# Side-chain swaps in a nanobody against a Hellea pyrophosphokinase

The starting design is a 116-residue nanobody modelled against 2-amino-4-hydroxy-6-hydroxymethyldihydropteridine pyrophosphokinase from Hellea sp. Every structure and change in binding here is computed rather than measured.

Target sequence: MLKSKKIYIAFGANLDNPKVTFKSVISELRKYNIEIIKFSNLWASPAWPEGSCQPDYINACAEIFYHGSDISLLKLLHTVENCFGRKRTVKNESRSIDLDILDFHSKHIIHENGLILPHPRMQNRAFVLLPLKEVASSWRDPVSGLSIDDLICKLPESDVLNTVSLGPLF

Starting design: QVQLVESGGGLVRTGGSLRLSCAASGSIFSIYKAKWYRQAPGLQREWIATIKDYGGIYYASSVEGRFTGSRENEETVYLYLNNLEPEDTAVYYCEVSFGFGRGTYWGQGTQVTVSS

Folding the sequences together gives this model.
Amino acid sequence: MLKSKKIYIAFGANLDNPKVTFKSVISELRKYNIEIIKFSNLWASPAWPEGSCQPDYINACAEIFYHGSDISLLKLLHTVENCFGRKRTVKNESRSIDLDILDFHSKHIIHENGLILPHPRMQNRAFVLLPLKEVASSWRDPVSGLSIDDLICKLPESDVLNTVSLGPLF
Amino acid sequence: QVQLVESGGGLVRTGGSLRLSCAASGSIFSIYKAKWYRQAPGLQREWIATIKDYGGIYYASSVEGRFTGSRENEETVYLYLNNLEPEDTAVYYCEVSFGFGRGTYWGQGTQVTVSS
């Protein structure tokens, strides 16, 4: 019996139509043989500072299938990010999309180029952990050994309460 | 009040090197992502490099191998420009994001001029 080769990535955007954008990103990822196995609900968190004119930030997480290495995946995710960033010609300057590797085969990996997996800041972010739980409920942090529920329990209560599910992408 | 200051530009001969700096002040958060762009007169702004907090460093193919990005600390990133050519002459801009929902800001740019 082979060990799981599960890979988790995060989607983030401050865009007007996050559902349309995320569907387009998924289509672009497929061109590079990156397939979505599970996709979380969309989650909203407030823009900072309070009262900002910036749109809420929208996050989701996915389990993906990808045959290549973590470094090759990193390069492909960056290529897709730039594809969507380069299309922005509207006056709204805050539009961006972020694609991050959260976890690669449940391994602690440190690369010279600054990539560290699992992502070191994910365990302090409700907007990552809440959608991640939806696609990876049995995941354990390979560094700490903590379950995803343990990590969520350590978050400030206000961060959890201010991060709100918007329902499914599909 | 958040401010970004690019510095380190100037006049340099072909084959020379420069270190550009992008320093942020006035935010309570550390830099999550910094992007470097350049714009030559009459041309569109060109993406050059992206530096992500724990998410690696990426380069445009036009500068890969010659330019190196680095993070100095939570408030400052660098771009090392090596083996400069006249085609690298441009205003270089830094865009900094402090993370999801925490704002994205641009600097005023720093001029790089490469002479033969």
């Amino acid at each position: 019996m082979l060990k799981s080769k599960k890979i988790y990535i995060a989607f983030g955007a401050n865009l007007d139509n996050p559902k349309v954008t995320f569907k387009s990103v998924i289509s672009e990822l497929r061109k590079y043989n990156i397939e979505i196995i599970k996709f979380s609900n969309l989650w909203a968190s407030p823009a900072w500072p309070e009262g900002s004119c910036q749109p809420d930030y929208i996050n989701a997480c996915a389990e993906i299938f990808y045959h290549g290495s973590d470094i090759s995946l990193l390069k492909l995710l960056h290529t897709v990010e730039n594809c969507f960033g380069r299309k922005r010609t509207v006056k709204n300057e805050s539009r961006s999309i972020d694609l991050d590797i959260l976890d690669f085969h449940s391994k602690h990996i440190i690369h010279e180029n600054g990539l560290i997996l699992p992502h070191p800041r994910m365990q302090n972010r409700a907007f990552v952990l809440l959608p991640l739980k939806e696609v990876a409920s049995s995941w354990r942090d390979p560094v700490s050994g903590l379950s995803i529920d343990d990590l969520i329990c350590k978050l400030p209560e206000s961060d959890v309460l201010n991060t709100v599910s918007l329902g499914p992408l599909f | 009040q958040v401010q970004l200051v690019e510095s380190g530009g100037g006049l340099v001969r072909t084959g020379g090197s420069l270190r550009l700096s992008c320093a942020a002040s006035g935010s309570i958060f550390s830099i999550y992502k910094a992007k470097w762009y350049r714009q030559a007169p009459g041309l569109q702004r060109e993406w050059i490099a992206t530096i992500k907090d724990y998410g690696g460093i990426y380069y445009a193919s036009s500068v890969e191998g010659r330019f190196t990005g680095s993070r100095e600390n939570e408030e400052t990133v660098y771009l090392y420009l090596n083996n400069l050519e006249p085609e690298d002459t441009a205003v270089y801009y830094c865009e900094v994001s402090f993370g999801f929902g925490r704002g994205t800001y641009w600097g005023q740019g720093t001029q790089v001029t490469v002479s033969s």

Numbering runs sequentially along each chain, without an antibody scheme. In CDR1, binder Phe29 rests on target Trp48, while Tyr32 and Lys33 meet a strand carrying target Asp98 and Asp100. CDR2 stretches from the target's Leu74/His78 helix to its loop at His119, Pro120 and Arg121. CDR3 reaches target Trp48, Tyr57 and Phe127.

Each mutant is built on and compared with the current lead, the best design so far, beginning with this one.

## Phe100Ile/Gly101Ile

Q: Is Phe100Ile/Gly101Ile predicted to bind worse than the current lead?

A: Yes, far worse. In the lead's CDR3, Phe100 lies against target Tyr57 and Phe127, and Gly101 forms a backbone hydrogen bond with target Trp48. The mutant cannot be placed reliably. Adjacent branched side chains may restrict the loop, but neither swap can be blamed individually.

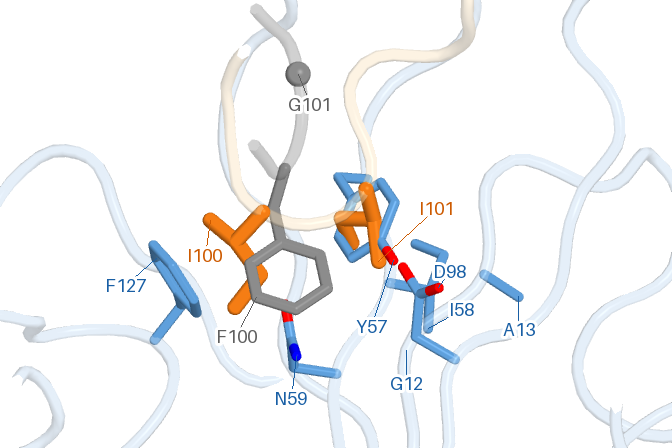
Phe100Ile/Gly101Ile laid onto the earlier pose near target Tyr57, Asn59 and Phe127, with old side chains gray, new ones orange and target residues blue. Only one of the repeated predictions is pictured each time, with dashes for its possible hydrogen bonds; only those that persist from model to model count as bonds in the text.

## Tyr58Phe

Q: What is the predicted binding outcome of Tyr58Phe?

A: An improvement, and this mutant becomes the current lead. Either ring at this CDR2 position packs against target Leu74 and His78, so the greasy helix patch may simply prefer no hydroxyl. Elsewhere, a close approach of like charges, binder Arg102 and target Arg125, disappears.

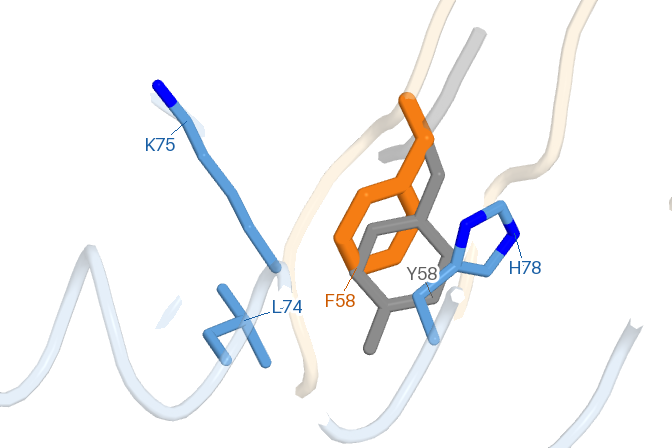
Tyr58Phe beside target Leu74, Lys75 and His78.

## Lys33Ser/Arg102Lys

Q: Would Lys33Ser/Arg102Lys tighten or loosen the modelled grip?

A: Loosen it, so the lead stands. CDR1's Lys33 forms a salt bridge with target Asp98, whereas serine makes no lasting contact. In CDR3, Arg102 grazes target Trp48 and Phe127, and lysine grazes only Trp48. The lost bridge is a plausible cause, though the swaps are not separated.

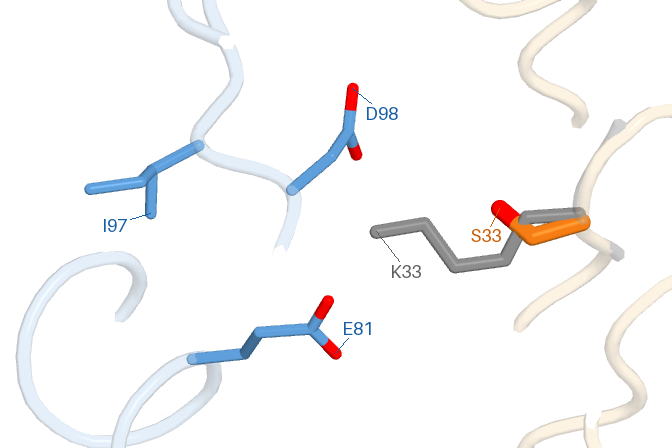
Lys33Ser near target Glu81, Ile97 and Asp98.

## Asp53Glu/Gly99Ser

Q: Should I prioritize Asp53Glu/Gly99Ser when choosing binders to make?

A: Yes, predicted binding rises, and both swaps join Tyr58Phe in the current lead. CDR2's Glu53 keeps the aspartate's packing and salt bridge with target Arg121, though not its backbone hydrogen bond to His119. In CDR3, Ser99 hydrogen-bonds to target Arg125, where glycine had no steady partner.

The pose shifts too. Binder Phe29 gains target Arg125, Ser30 gains Arg121 and Phe98 gains Trp48, while binder Phe100 leaves Tyr57 and Gly101 loses its bond to Trp48. Fuller engagement of the arginines may explain the gain, which belongs to the pair.

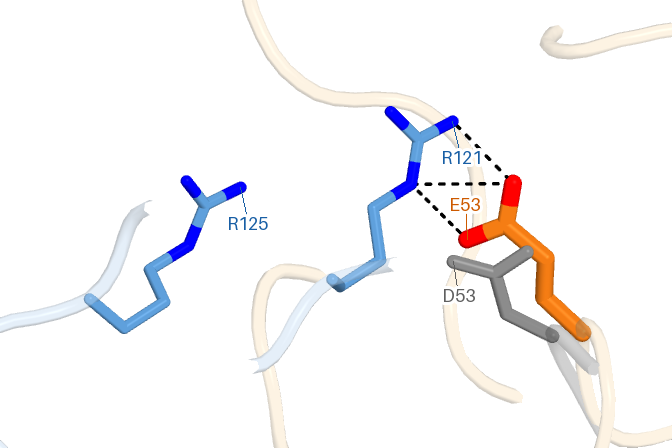
Asp53Glu beside target Arg121 and Arg125.

## Ser30Ile

Q: Does Ser30Ile strengthen the binder's predicted hold?

A: No, it weakens, and the lead is unchanged. CDR1's Ser30 hydrogen-bonds to target Arg121, while isoleucine can only lean against it. Binder Phe29 also loses target Arg125. The arginine's charged tip seems to prefer a polar partner here.

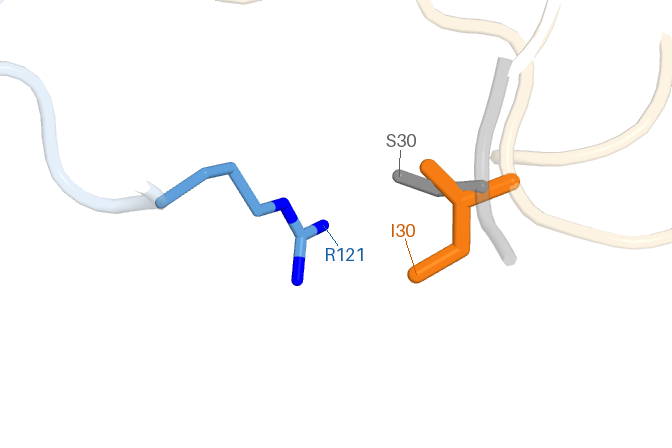
Ser30Ile beside target Arg121.

## Tyr32Val

Q: Is Tyr32Val expected to bind worse than the current lead?

A: Yes, much worse. CDR1's Tyr32 packs against target Asp98 and Asp100 and hydrogen-bonds to the latter. Valine, short and lacking a hydroxyl, keeps none of this. Binder Phe98 also leaves target Trp48, and binder Glu74 loses its salt bridge to Arg121, suggesting that the tyrosine steadies a wider area.

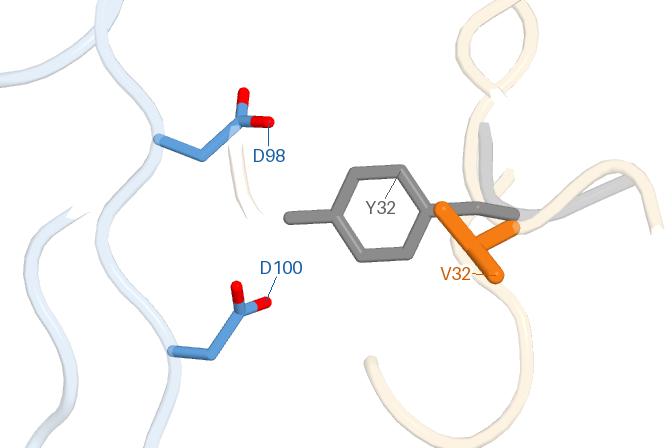
Tyr32Val facing target Asp98 and Asp100.

## Phe29Tyr/Glu53Ser

Q: What does Phe29Tyr/Glu53Ser do to predicted binding?

A: It causes a large reduction, and neither swap is kept. CDR1's Tyr29 still rests on target Trp48 but lacks the phenylalanine's contact with Arg125. CDR2's Ser53 gives up the salt bridge to target Arg121 and merely brushes His119. Binder Ser99 loses Arg125 as well. Weaker engagement of the arginines is a likely cause, with each swap's share unknown.

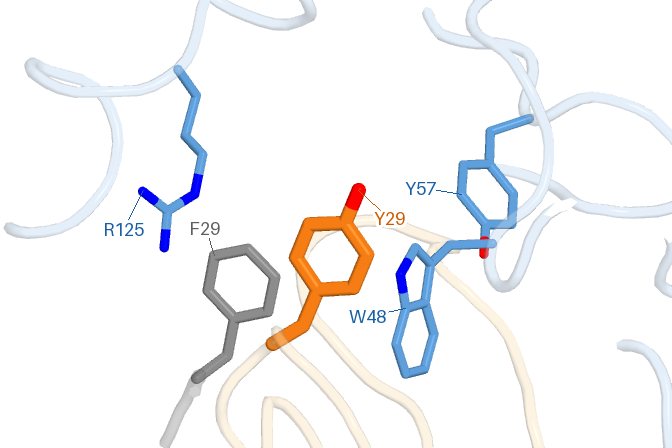
Phe29Tyr near target Trp48, Tyr57 and Arg125.

## Lys35Gln

Q: Would Lys35Gln tighten or loosen the predicted grip?

A: Neither, likely, so the lead keeps lysine. At the end of CDR1, Lys35 only skims target Asn82, and glutamine only skims Arg88. So marginal a position appears to depend little on its charge.

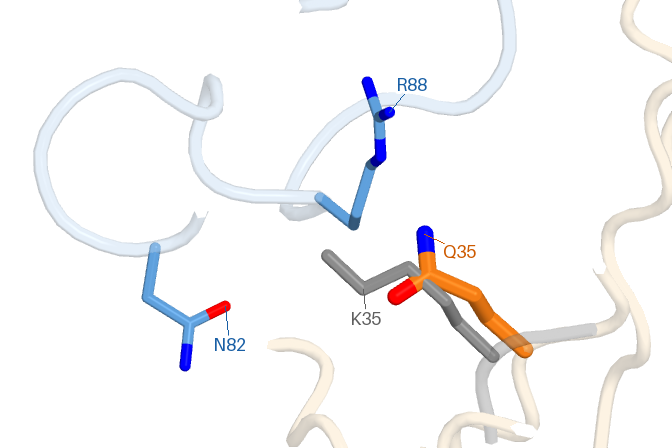
Lys35Gln near target Asn82 and Arg88.

## Phe58Leu/Glu95Phe

Q: Should I put Phe58Leu/Glu95Phe high on the list to make?

A: No, predicted binding falls sharply. The lead's Phe58 covers target Leu74 and His78, while Glu95, at the base of CDR3, has no steady target contact. The mutant finds no dependable pose. Leucine may cover the helix poorly, or the new ring may disturb CDR3; this pair cannot distinguish the two.

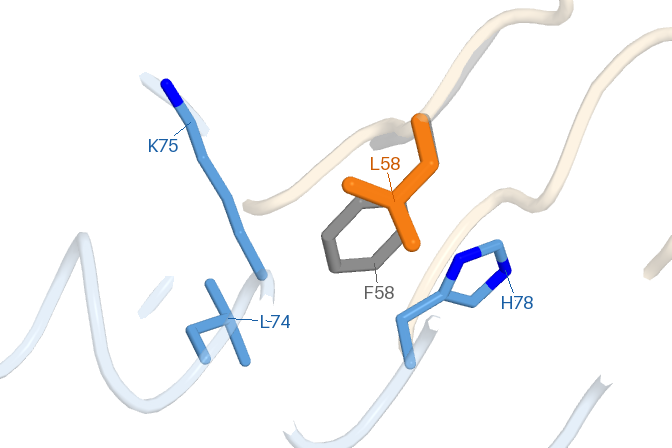
Phe58Leu laid onto the earlier pose beside target Leu74, Lys75 and His78.

## Phe98Glu

Q: Does Phe98Glu strengthen the modelled hold on the target?

A: No, binding gets weaker, and the swap is dropped. CDR3's Phe98 packs against target Trp48, whereas glutamate forms a salt bridge with Arg121. Binder Phe29 also loses target Trp48 and Arg125. Another acid for Arg121 apparently cannot repay the lost aromatic packing around the tryptophan.

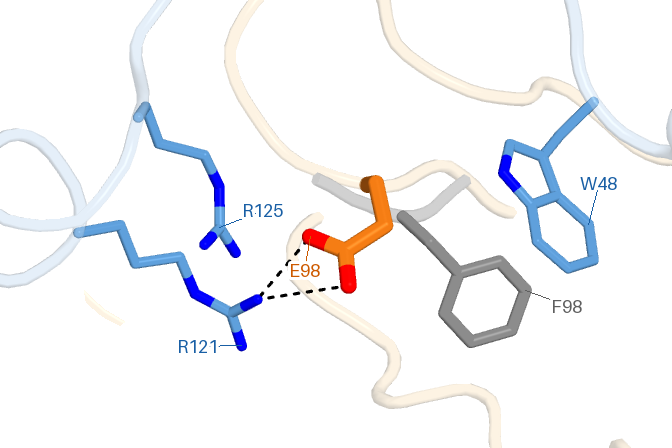
Phe98Glu among target Trp48, Arg121 and Arg125.

## Lys33Glu/Gly55Ser

Q: Does Lys33Glu/Gly55Ser bind worse than the current lead in the predictions?

A: Yes, by a wide margin. Glu33 loses the lysine's salt bridge to target Asp98 and finds no replacement. CDR2's Gly55 lightly touches target Leu74, Gly114 and Leu115, and serine retains only Leu74. The pose moves, breaking binder Tyr54's backbone bond with target Ile116. Repulsion from Asp98 is plausible, but the serine may contribute too.

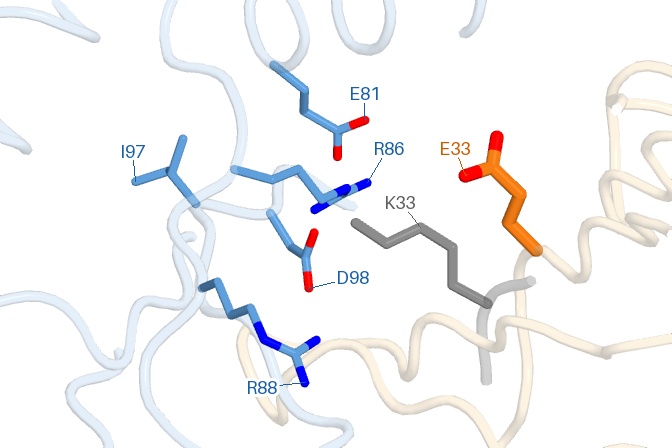
Lys33Glu near target Glu81, Arg86, Arg88 and Asp98.

## Tyr54Ser

Q: What binding outcome is computed for Tyr54Ser?

A: A large reduction, leaving the lead in place. CDR2's Tyr54 nestles against target Ile116, His119, Pro120 and Arg121. Serine preserves the backbone hydrogen bond with Ile116 but packs only against His119, and binder Phe100 loses target Arg121 and Met122. The side chain's broad surface seems to matter beyond the backbone bond.

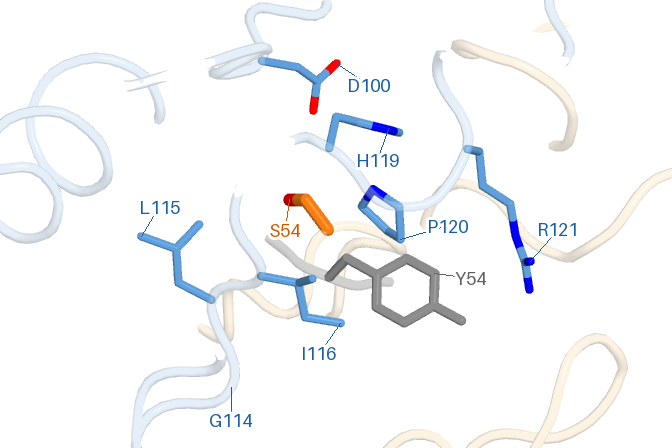
Tyr54Ser beside target Ile116, His119, Pro120 and Arg121.

## Phe58His

Q: Is Phe58His expected to tighten or loosen the grip?

A: Loosen it greatly, so phenylalanine stays. His58 makes no steady contact where Phe58 covers target Leu74 and His78. The pose shifts, and binder Trp47 and Thr50 also leave His78. Together with the earlier preference over tyrosine, this suggests that the helix patch favors a nonpolar ring.

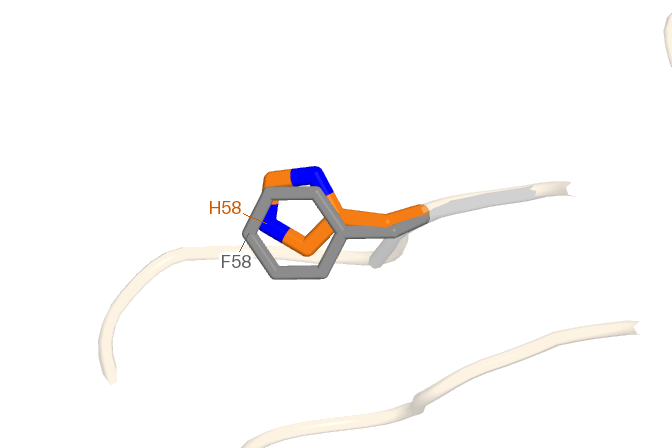
Phe58His with the earlier binder laid onto the new pose and no target residues drawn.

## Tyr54Leu/Tyr105Arg

Q: Should Tyr54Leu/Tyr105Arg be a priority to make?

A: No, expected binding drops steeply. Leu54 keeps the tyrosine's packing with target His119 and Pro120 but loses Arg121 and Ile116, including the backbone bond. CDR3's Tyr105 rests on target Pro49, while arginine just brushes Pro49 and Gln54. The result fits a need for a broad ring at 54, although either swap could be responsible.

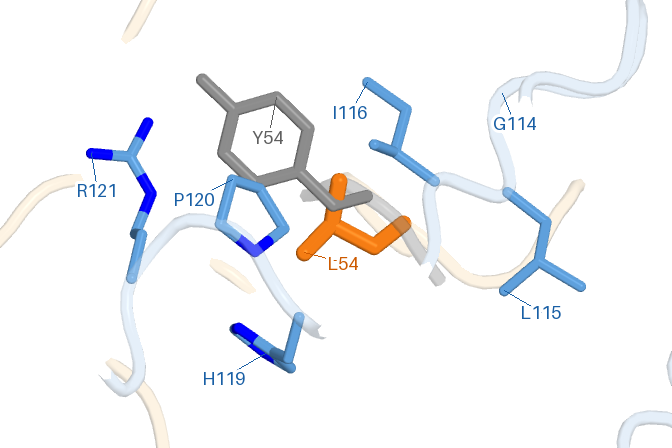
Tyr54Leu near target Ile116, His119, Pro120 and Arg121.

## Arg102Lys

Q: Does Arg102Lys alone strengthen the predicted hold?

A: No, it weakens, and arginine stays. In the current lead, CDR3's Arg102 hydrogen-bonds to target Ser45 and Asn59 and lies against Tyr57 and Phe127. Lysine loses Asn59 but keeps the rest, adding Trp48 packing and a bond to the Pro46 backbone. Binder Gly101 loses its backbone bond to target Tyr57. Since the charge is unchanged, arginine's flat, branched tip probably fits better.

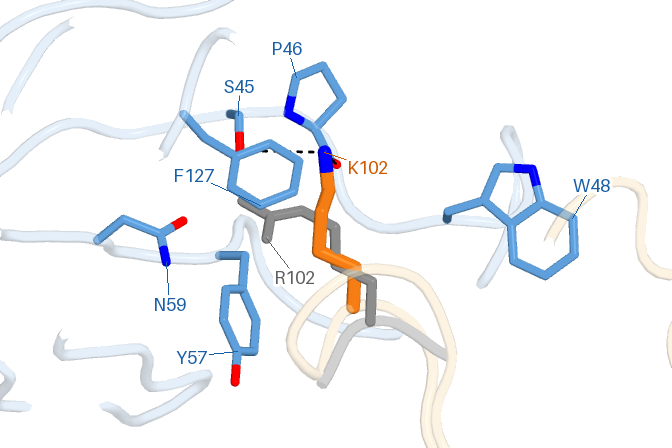
Arg102Lys among target Ser45, Pro46, Trp48, Tyr57, Asn59 and Phe127.

## Lys52Tyr

Q: Is Lys52Tyr modelled as a worse binder than the current lead?

A: Yes, far worse. CDR2's Lys52 forms salt bridges with target Glu81 and Asp100 and hydrogen-bonds to the Leu99 backbone. Tyrosine packs against target His78 and hydrogen-bonds to Glu81, but offers no charge. This acidic spot appears to need a cation more than extra surface.

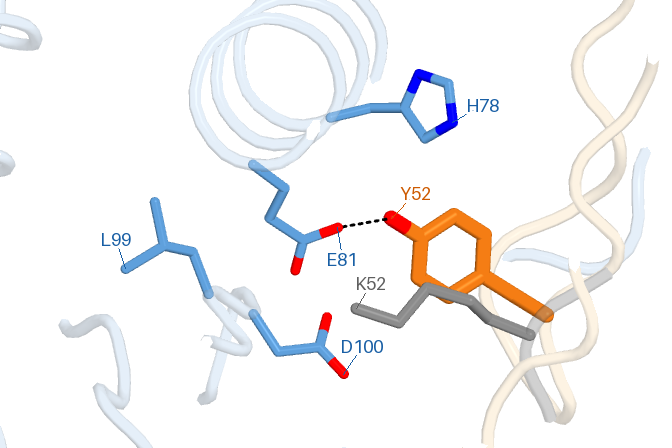
Lys52Tyr among target His78, Glu81, Leu99 and Asp100.

## Phe100His/Gly101Asn

Q: What is the expected binding outcome of Phe100His/Gly101Asn?

A: No meaningful shift, so the lead is retained. Binder Phe100 packs against target Asp100, His119, Arg121, Met122, Arg125, Phe127 and Val128, while histidine keeps only Phe127. Asn101 lacks the glycine's backbone bond to target Tyr57. In the shifted pose, binder Glu53 gains target His119 and a salt bridge with Arg125. That may compensate, but the contacts do not fully explain the tie.

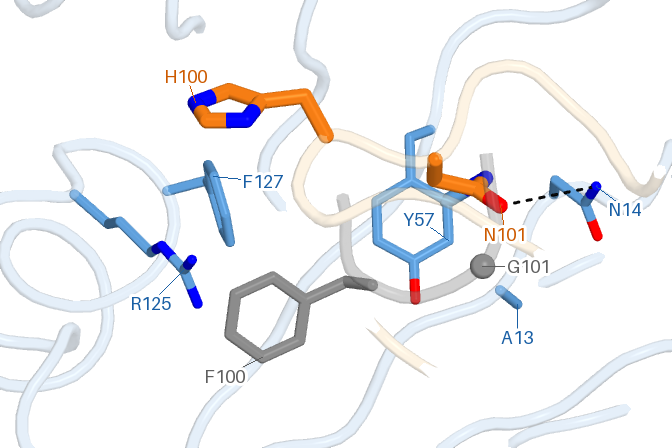
Phe100His/Gly101Asn near target Tyr57, Arg125 and Phe127, with the earlier binder laid onto the new pose.

## The resulting design

The best design overall is Asp53Glu/Tyr58Phe/Gly99Ser. It is predicted to bind far better than the start, with a confidently modelled interface.

Final sequence: QVQLVESGGGLVRTGGSLRLSCAASGSIFSIYKAKWYRQAPGLQREWIATIKEYGGIFYASSVEGRFTGSRENEETVYLYLNNLEPEDTAVYYCEVSFSFGRGTYWGQGTQVTVSS

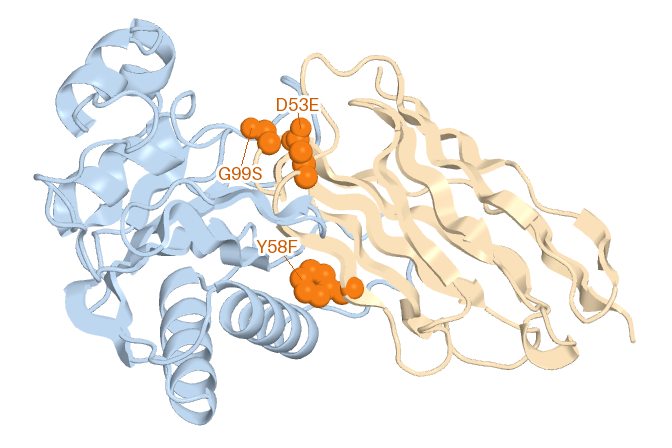
The whole final complex, with the target pale blue, the binder pale orange and side chains that differ from the start as orange spheres.

## What this target wants from a binder

At the target's acidic patch of Glu81, Asp98 and Asp100, the predictions favor lysine at binder position 52 and tyrosine at 32. Lys33 also looks worth keeping, though it is only tested alongside other swaps.

Around target Arg121 and Arg125, they favor oxygen-bearing partners: binder Ser30 and the jointly introduced Glu53 and Ser99.

They also favor binder Tyr54 against the target's Ile116-to-Arg121 stretch, Phe58 on its Leu74/His78 helix, Phe98 on Trp48, and Arg102 by Ser45 and Asn59. Binder position 35 tolerates glutamine, and 100/101 accepts histidine/asparagine, although isoleucines there fare badly in the starting design.

The predictions argue against shrinking Tyr32 or Tyr54, making position 58 polar or position 30 greasy, removing Lys52's charge, and trading Phe98's packing for a salt bridge.